# A minibinder for a helical surface of TNF alpha-induced protein 8-like protein 2

The binder covered a largely helical surface of tumor necrosis factor alpha-induced protein 8-like protein 2 from Clupeocephala, where nonpolar side chains lie among small polar and acidic ones. All structures and effects described here were computed by structure prediction, and none was measured.

Target sequence, which may be one domain of the protein: MDVFSSKDMALKAQKKILSSMANRSSVQMFIDDTTSEIMDELYRVSKEYTGNKAVAQKVIKNMIKIAVKIGVLYRNHRFSEEELKIAQDFKKKLHQGAMTAISFYEVDFTFDKAVMSELLNSCRDLLINLVNTHLTAKSHDRINHVFNHYSDPQLLTKLYDPNGPFKPNLTKICTGLNKLIEDGTI

Starting sequence of the 68-residue minibinder: GVSPKEMLALRLYLREKLPKDDHKRFIEAIKDPKSQEFKEVLEEIKASGVATKPLILSIIDRLLAEFN

This is the structural model for those sequences.
């Protein structure tokens, strides 16, 4: 069947990025197993929604590259005090977004595509501001590509449709998000 | 009344503040927000003192007022 693994993709991207950023940190996975499982489900949703395996792989690849690059900058103390405040705001917004995603899953008739899209757009904008002086325009394009894809109200509507094909994927995504909240990762 | 955004704020706040079992009761009760069970859950949450933010207390009070 489809043999996509976000964990394998993350390992390859991590090695390449660490090498290219002249980073002397010891190699440690920047993307944990729970996050990898969520990304696998996001891949499956994107693949089915678009009908295009290559498009879905690109979205997840961009997400992984951004996560690893930010992790490298953070662990190497490359962020100023002002940028660390932006990073804190991003973490707070991501936490709010995760809690909102779970809440809409738990009480399906309350789902609001505009609220979810607005939260994702806010995360996108904070993340671009965080990396503005550190990463290239290519990385900004990657951030926009990822967040604009998942903030699409039609994608979100199909994802949250309680009678739709994505209910099992949404269940696994929300289970993973809850684990990340409980362990303090987000 | 209570707007959808205010309901979301209440749900997110209570997710962080309530013990796990109490939050599960709240989630089941809010599925029928006109029910007596939802009223009772709101009353218990208020009496417990777990909600301390004025905005959250205001939302709870307005929801309870809908039952009178």

In the starting model, the binder's first helix made most of the contacts. Its L8 lay against target T100 and F104, while its L12, R15 and E16 gathered around target M99. From the second helix, binder I27 and I30 met target V107. Each step was built on and compared with the best design so far, called the reference.

## The first helix

When P4→K was introduced into the starting design, predicted binding to the target was left essentially unchanged. Neither the proline nor the lysine, near the beginning of the first helix, kept a stable contact with the target. The added charge apparently found no partner in this design, and the mutation was not retained.

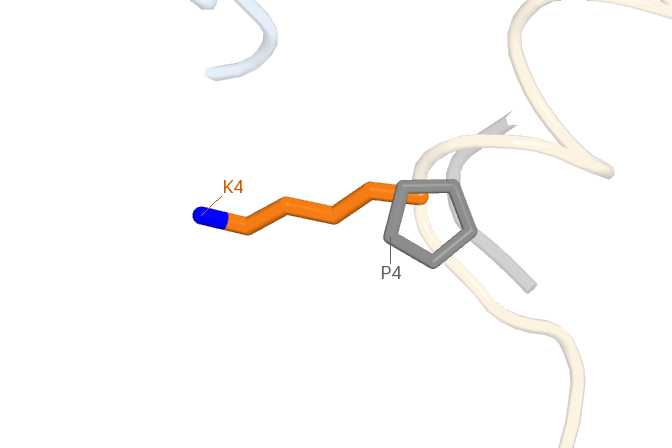
Binder P4→K, with no target residue near enough to be drawn; close-ups show the old side chain in gray, the new one in orange and any target residues in blue. Throughout, dashed lines are the polar contacts of just the one model drawn; a bond that most other predictions lack is treated as absent in the text.

In terms of predicted binding, the pair L8→F and E16→R was a large step backward from the reference. Binder L8 had rested on target T100 and F104, and binder E16 had hydrogen-bonded to target H95 while touching M99. The variant could not be placed reliably on the target. The larger aromatic ring may have crowded the leucine's site, or the charge reversal may have disturbed the region around target H95, but the effects could not be separated. Both mutations were dropped.

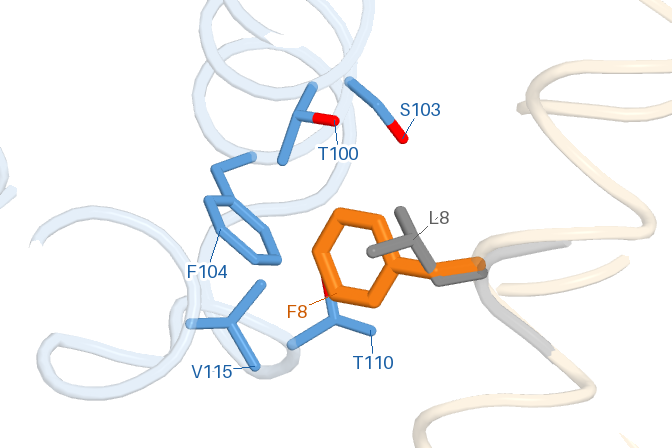
Binder L8→F, superimposed on the earlier design's pose, with target T100, S103, F104, T110 and V115.

Carrying R11→I, the binder was improved in predicted binding relative to the reference. The arginine had formed hydrogen bonds to target S103 and T110 and had also leaned on T110, whereas the isoleucine packed against target V107. Elsewhere, binder M7 gained a contact with target F109, binder L8 lost contact with target T100, and binder E16 lost its hydrogen bond to target H95. A compact nonpolar side chain probably suited the neighboring valine better than a long charged one, which is costly to remove from water. This variant became the reference.

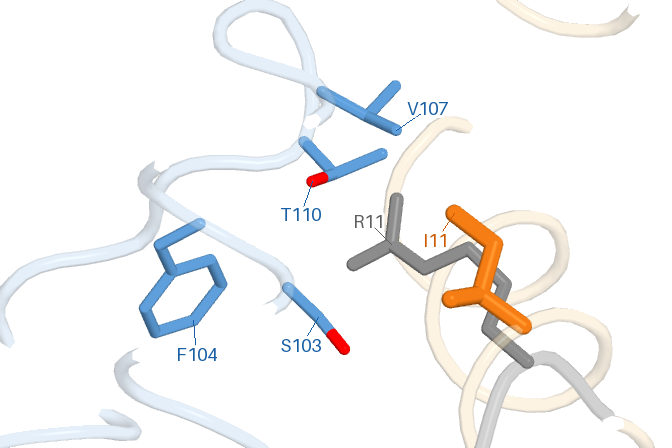
Binder R11→I among target S103, F104, V107 and T110.

Introduced together into this binder, P4→L and R15→K were a setback for predicted binding. Binder P4 had only grazed target F109 and T110, and the leucine settled against F109. At binder position 15, lysine kept the contact with target M99 and hydrogen-bonded to target N178, but lacked the arginine's salt bridge to target E106. Loss of that charge pair was a plausible cause, since lysine is shorter and has fewer hydrogen-bond donors, although the leucine may also have contributed. Neither mutation was kept.

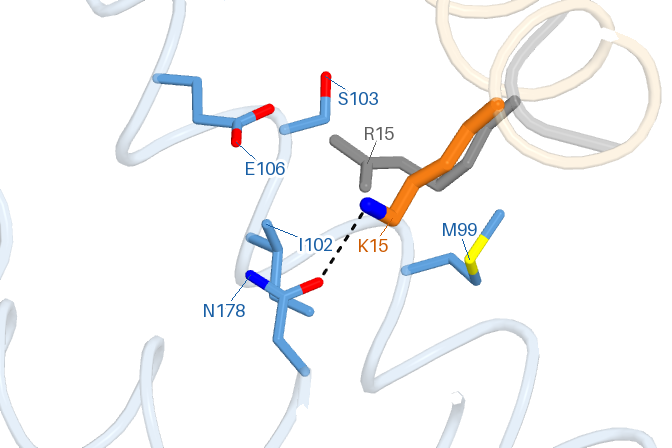
Binder R15→K with target M99, I102, S103, E106 and N178.

## Outside the contact surface and at its rim

The combination of E40→I and K53→S, compared with the reference, was predicted to preserve affinity for the target. Binder position 40 lay in the third helix and position 53 in a loop, and neither engaged the target consistently before or after mutation. The neutral result was in keeping with their location outside the contact surface, and the reference stayed as it was.

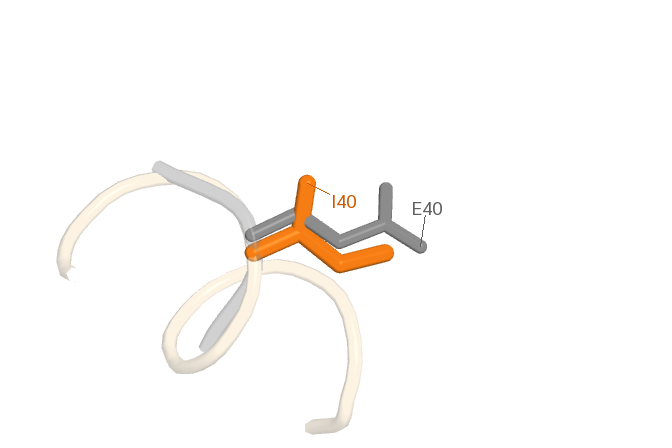
Binder E40→I, with no target residue close enough to appear.

When K5→H was introduced into the reference, modelled binding remained about the same. The lysine, in the binder's first helix, had no lasting partner, while the histidine formed a hydrogen bond to D112 in a target loop. An exposed hydrogen bond often just replaces one made with water, which may explain why the new contact brought no clear gain. The mutation was not carried into the next step.

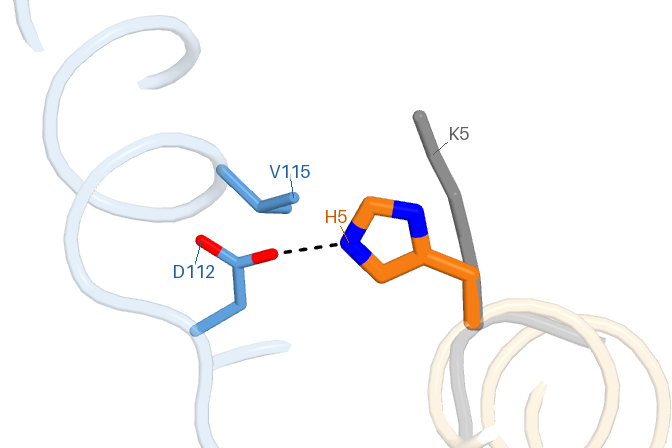
Binder K5→H beside target D112 and V115.

## The center of the interface

In terms of computed binding, L8→I was a step backward from the reference. The leucine had packed against target F104, and the isoleucine touched both F104 and T110, so the contacts alone did not explain the loss. The two side chains are equal in size, but isoleucine branches closer to the backbone and is less favorable in a helix. Shape or helix stability may therefore have mattered, and binder L8 was retained.

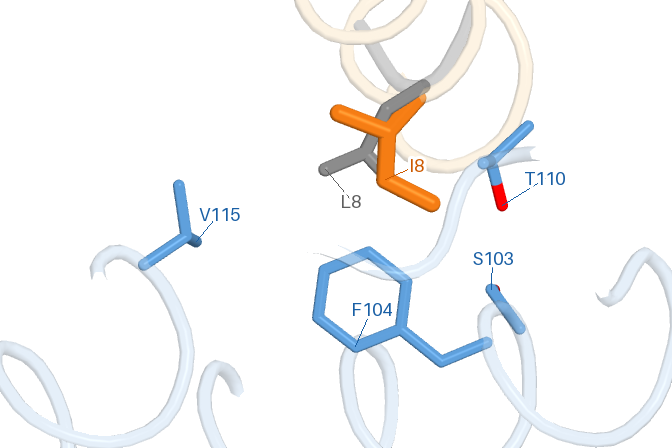
Binder L8→I with target S103, F104, T110 and V115.

Carrying L8→G and I11→L, the binder was severely impaired in predicted binding relative to the reference. Binder L8 and I11 had covered target F104 and V107, respectively, and no dependable arrangement of the complex emerged after their replacement. Glycine removes the nonpolar side chain and tends to destabilize helices, making it a likely contributor. The altered branching at binder position 11 was not tested alone, however, and could have added to the loss. The pair was discarded.

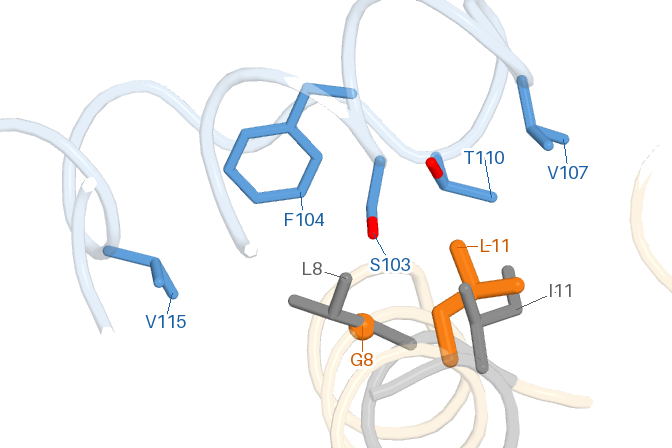
Binder L8→G and I11→L with target S103, F104, V107, T110 and V115.

Introduced into this binder, R15→Y was a major setback for predicted binding. The arginine had lain against target M99 and formed a salt bridge with target E106, while the tyrosine variant's position on the target was uncertain. Arginine combines a flexible hydrocarbon stem with a positive tip, and a rigid, neutral ring cannot reproduce both. The earlier lysine variant had also lacked the salt bridge, suggesting that reach mattered here as well as charge. Binder R15 was kept.

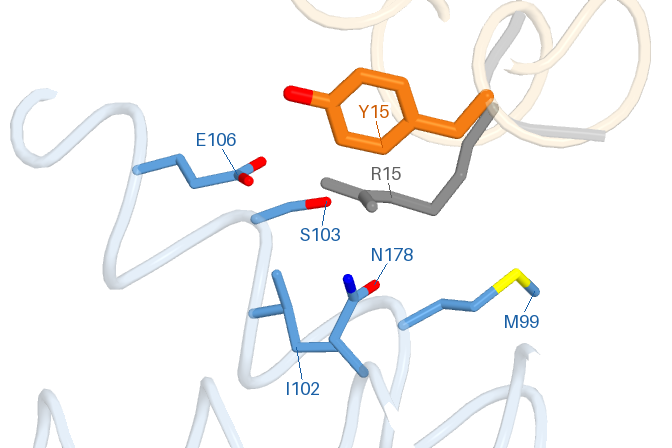
Binder R15→Y, overlaid on the earlier design's pose, with target M99, I102, S103, E106 and N178.

## The target segment from E106 to F111

The pair P4→K and K31→R, compared with the reference, was predicted to enhance affinity for the target. Where the proline had only brushed target F109 and T110, binder K4 packed against T110 and hydrogen-bonded to the backbone of target F111. In the second helix, binder K31 had scarcely reached target E106, whereas the arginine hydrogen-bonded to that residue's backbone. Long side chains with donor groups are well suited to reaching exposed backbone carbonyls.

P4→K had been neutral in the starting design, but that design lacked R11→I and its new lysine made no stable contact. The gain therefore could not be assigned to K31→R alone. Both mutations entered the reference.

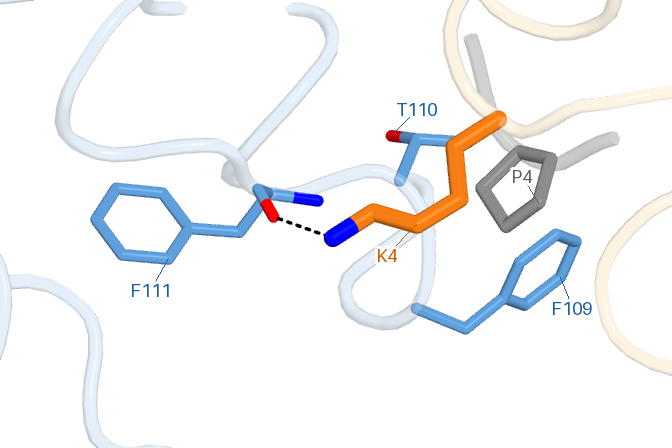
Binder P4→K next to target F109, T110 and F111.

When I27→Y and I30→L were introduced into the new reference, predicted binding was greatly weakened. Both isoleucines of the binder's second helix had contacted target V107, and I27 had also rested on target E106. The variant had no well-defined binding position. A bulky tyrosine, a differently branched leucine or both may have spoiled a close fit around the valine, and neither was adopted.

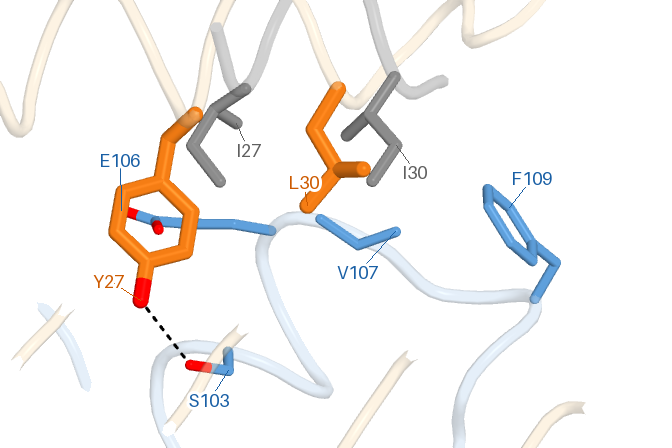
Binder I27→Y and I30→L with target S103, E106, V107 and F109.

For modelled binding, K4→I with M7→S was a large loss relative to the reference. Binder I4 still touched target T110, but its side chain could not donate a hydrogen bond to the backbone of target F111. Binder M7 had packed against target F109, whereas the small, polar serine made only glancing contact with target T110. Losing either the backbone bond or the cover over the aromatic ring could have contributed, and the reference was unchanged.

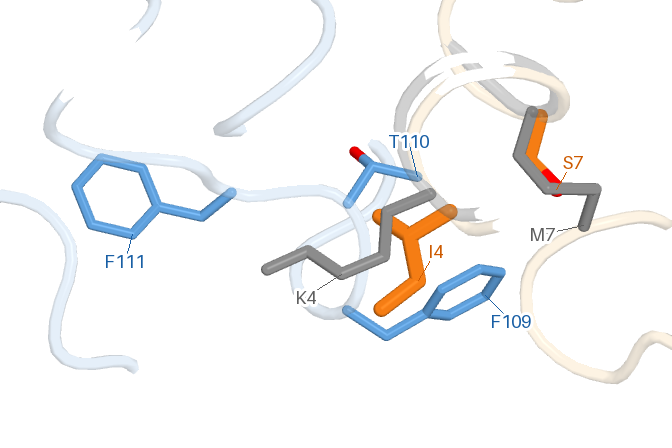
Binder K4→I and M7→S with target F109, T110 and F111.

## The edges of the interface

Carrying K5→R, the binder was essentially unchanged in predicted binding relative to the reference. The lysine had been in marginal contact with target D112, while the arginine formed a salt bridge with it and lay against target V115. As with the earlier histidine, added contact at this position gave no evident benefit. The cost of ordering and dehydrating a flexible side chain may have offset the attraction. The mutation was set aside.

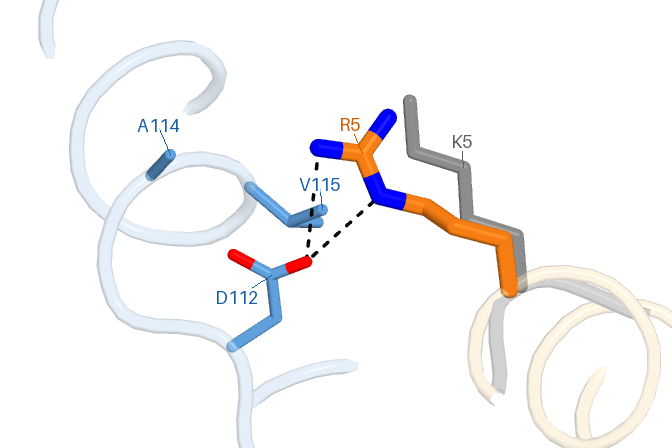
Binder K5→R with target D112, A114 and V115.

Introduced into the reference, K4→F was a setback for computed binding. The phenylalanine packed against target F109 but gave up the lysine's contact with target T110 and its hydrogen bond to the F111 backbone. This single mutation suggested that aromatic packing did not make up for the lysine's interactions. The leucine and isoleucine variants at binder position 4 had also fared worse than their references, though each carried another mutation. Lysine was retained.

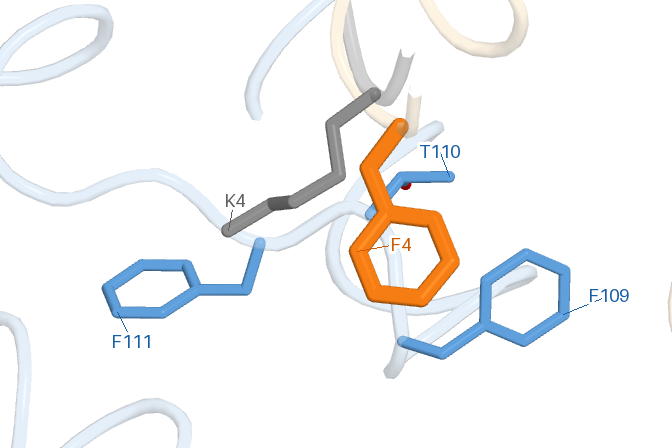
Binder K4→F with target F109, T110 and F111.

The pair K5→H and H23→L, compared with the reference, was predicted to enhance affinity for the target. Binder H5 again hydrogen-bonded to target D112, which the lysine had hardly touched. In the second helix, binder H23 had skimmed target E106, and the leucine made no persistent target contact. Because K5→H had been neutral earlier despite the same hydrogen bond, the contacts did not fully explain the gain. Leucine may have stabilized the binder's helix, or H5 may have been more useful in the altered design, but H23→L was never tested alone. Both mutations were kept.

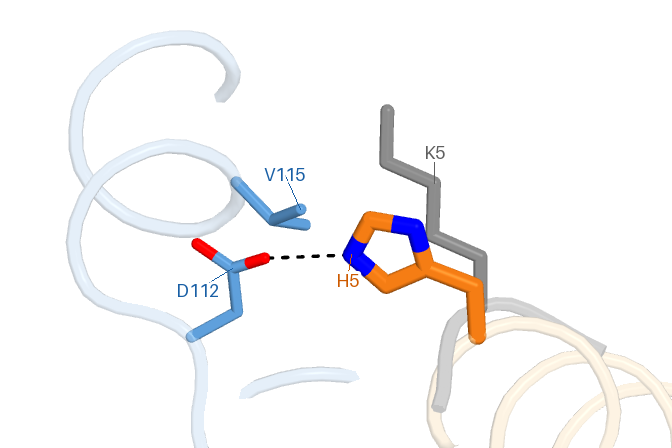
Binder K5→H with target D112 and V115.

## The interface as a whole

That last variant was the best design overall and carried P4→K, K5→H, R11→I, H23→L and K31→R. Its predicted binding was far better than that of the starting design, and its interface was modelled with confidence.

Final sequence: GVSKHEMLALILYLREKLPKDDLKRFIEAIRDPKSQEFKEVLEEIKASGVATKPLILSIIDRLLAEFN

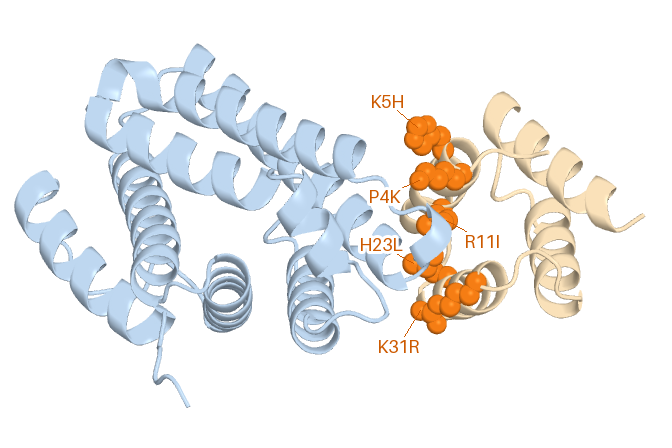
The whole final complex, with the target in pale blue, the binder in pale orange and the side chains that differ from the start as orange spheres.

The predictions favored a closely fitted nonpolar center: binder L8 on target F104, binder I11, I27 and I30 around target V107, and binder M7 on target F109. Single mutations supported leucine over isoleucine at position 8 and isoleucine over arginine at position 11, while the evidence for positions 7, 27 and 30 came from paired changes. The final model also placed binder L12 on target M99, binder P33 on target F109 and binder K20 in a salt bridge with target E182, although these positions were not varied.

Around that center, the predictions favored long, positively charged side chains. Binder R15 spanned target M99, S103 and E106, while binder K4 and R31 reached the target backbone at F111 and E106, respectively. Binder H5 and L23 were favored as a pair, but new contacts with target D112 were not enough by themselves. On this evidence, the changes to avoid were reshaping or removing the side chain of binder L8, replacing binder I27 and I30 together, and giving up the salt bridge to target E106 or the backbone hydrogen bond to target F111.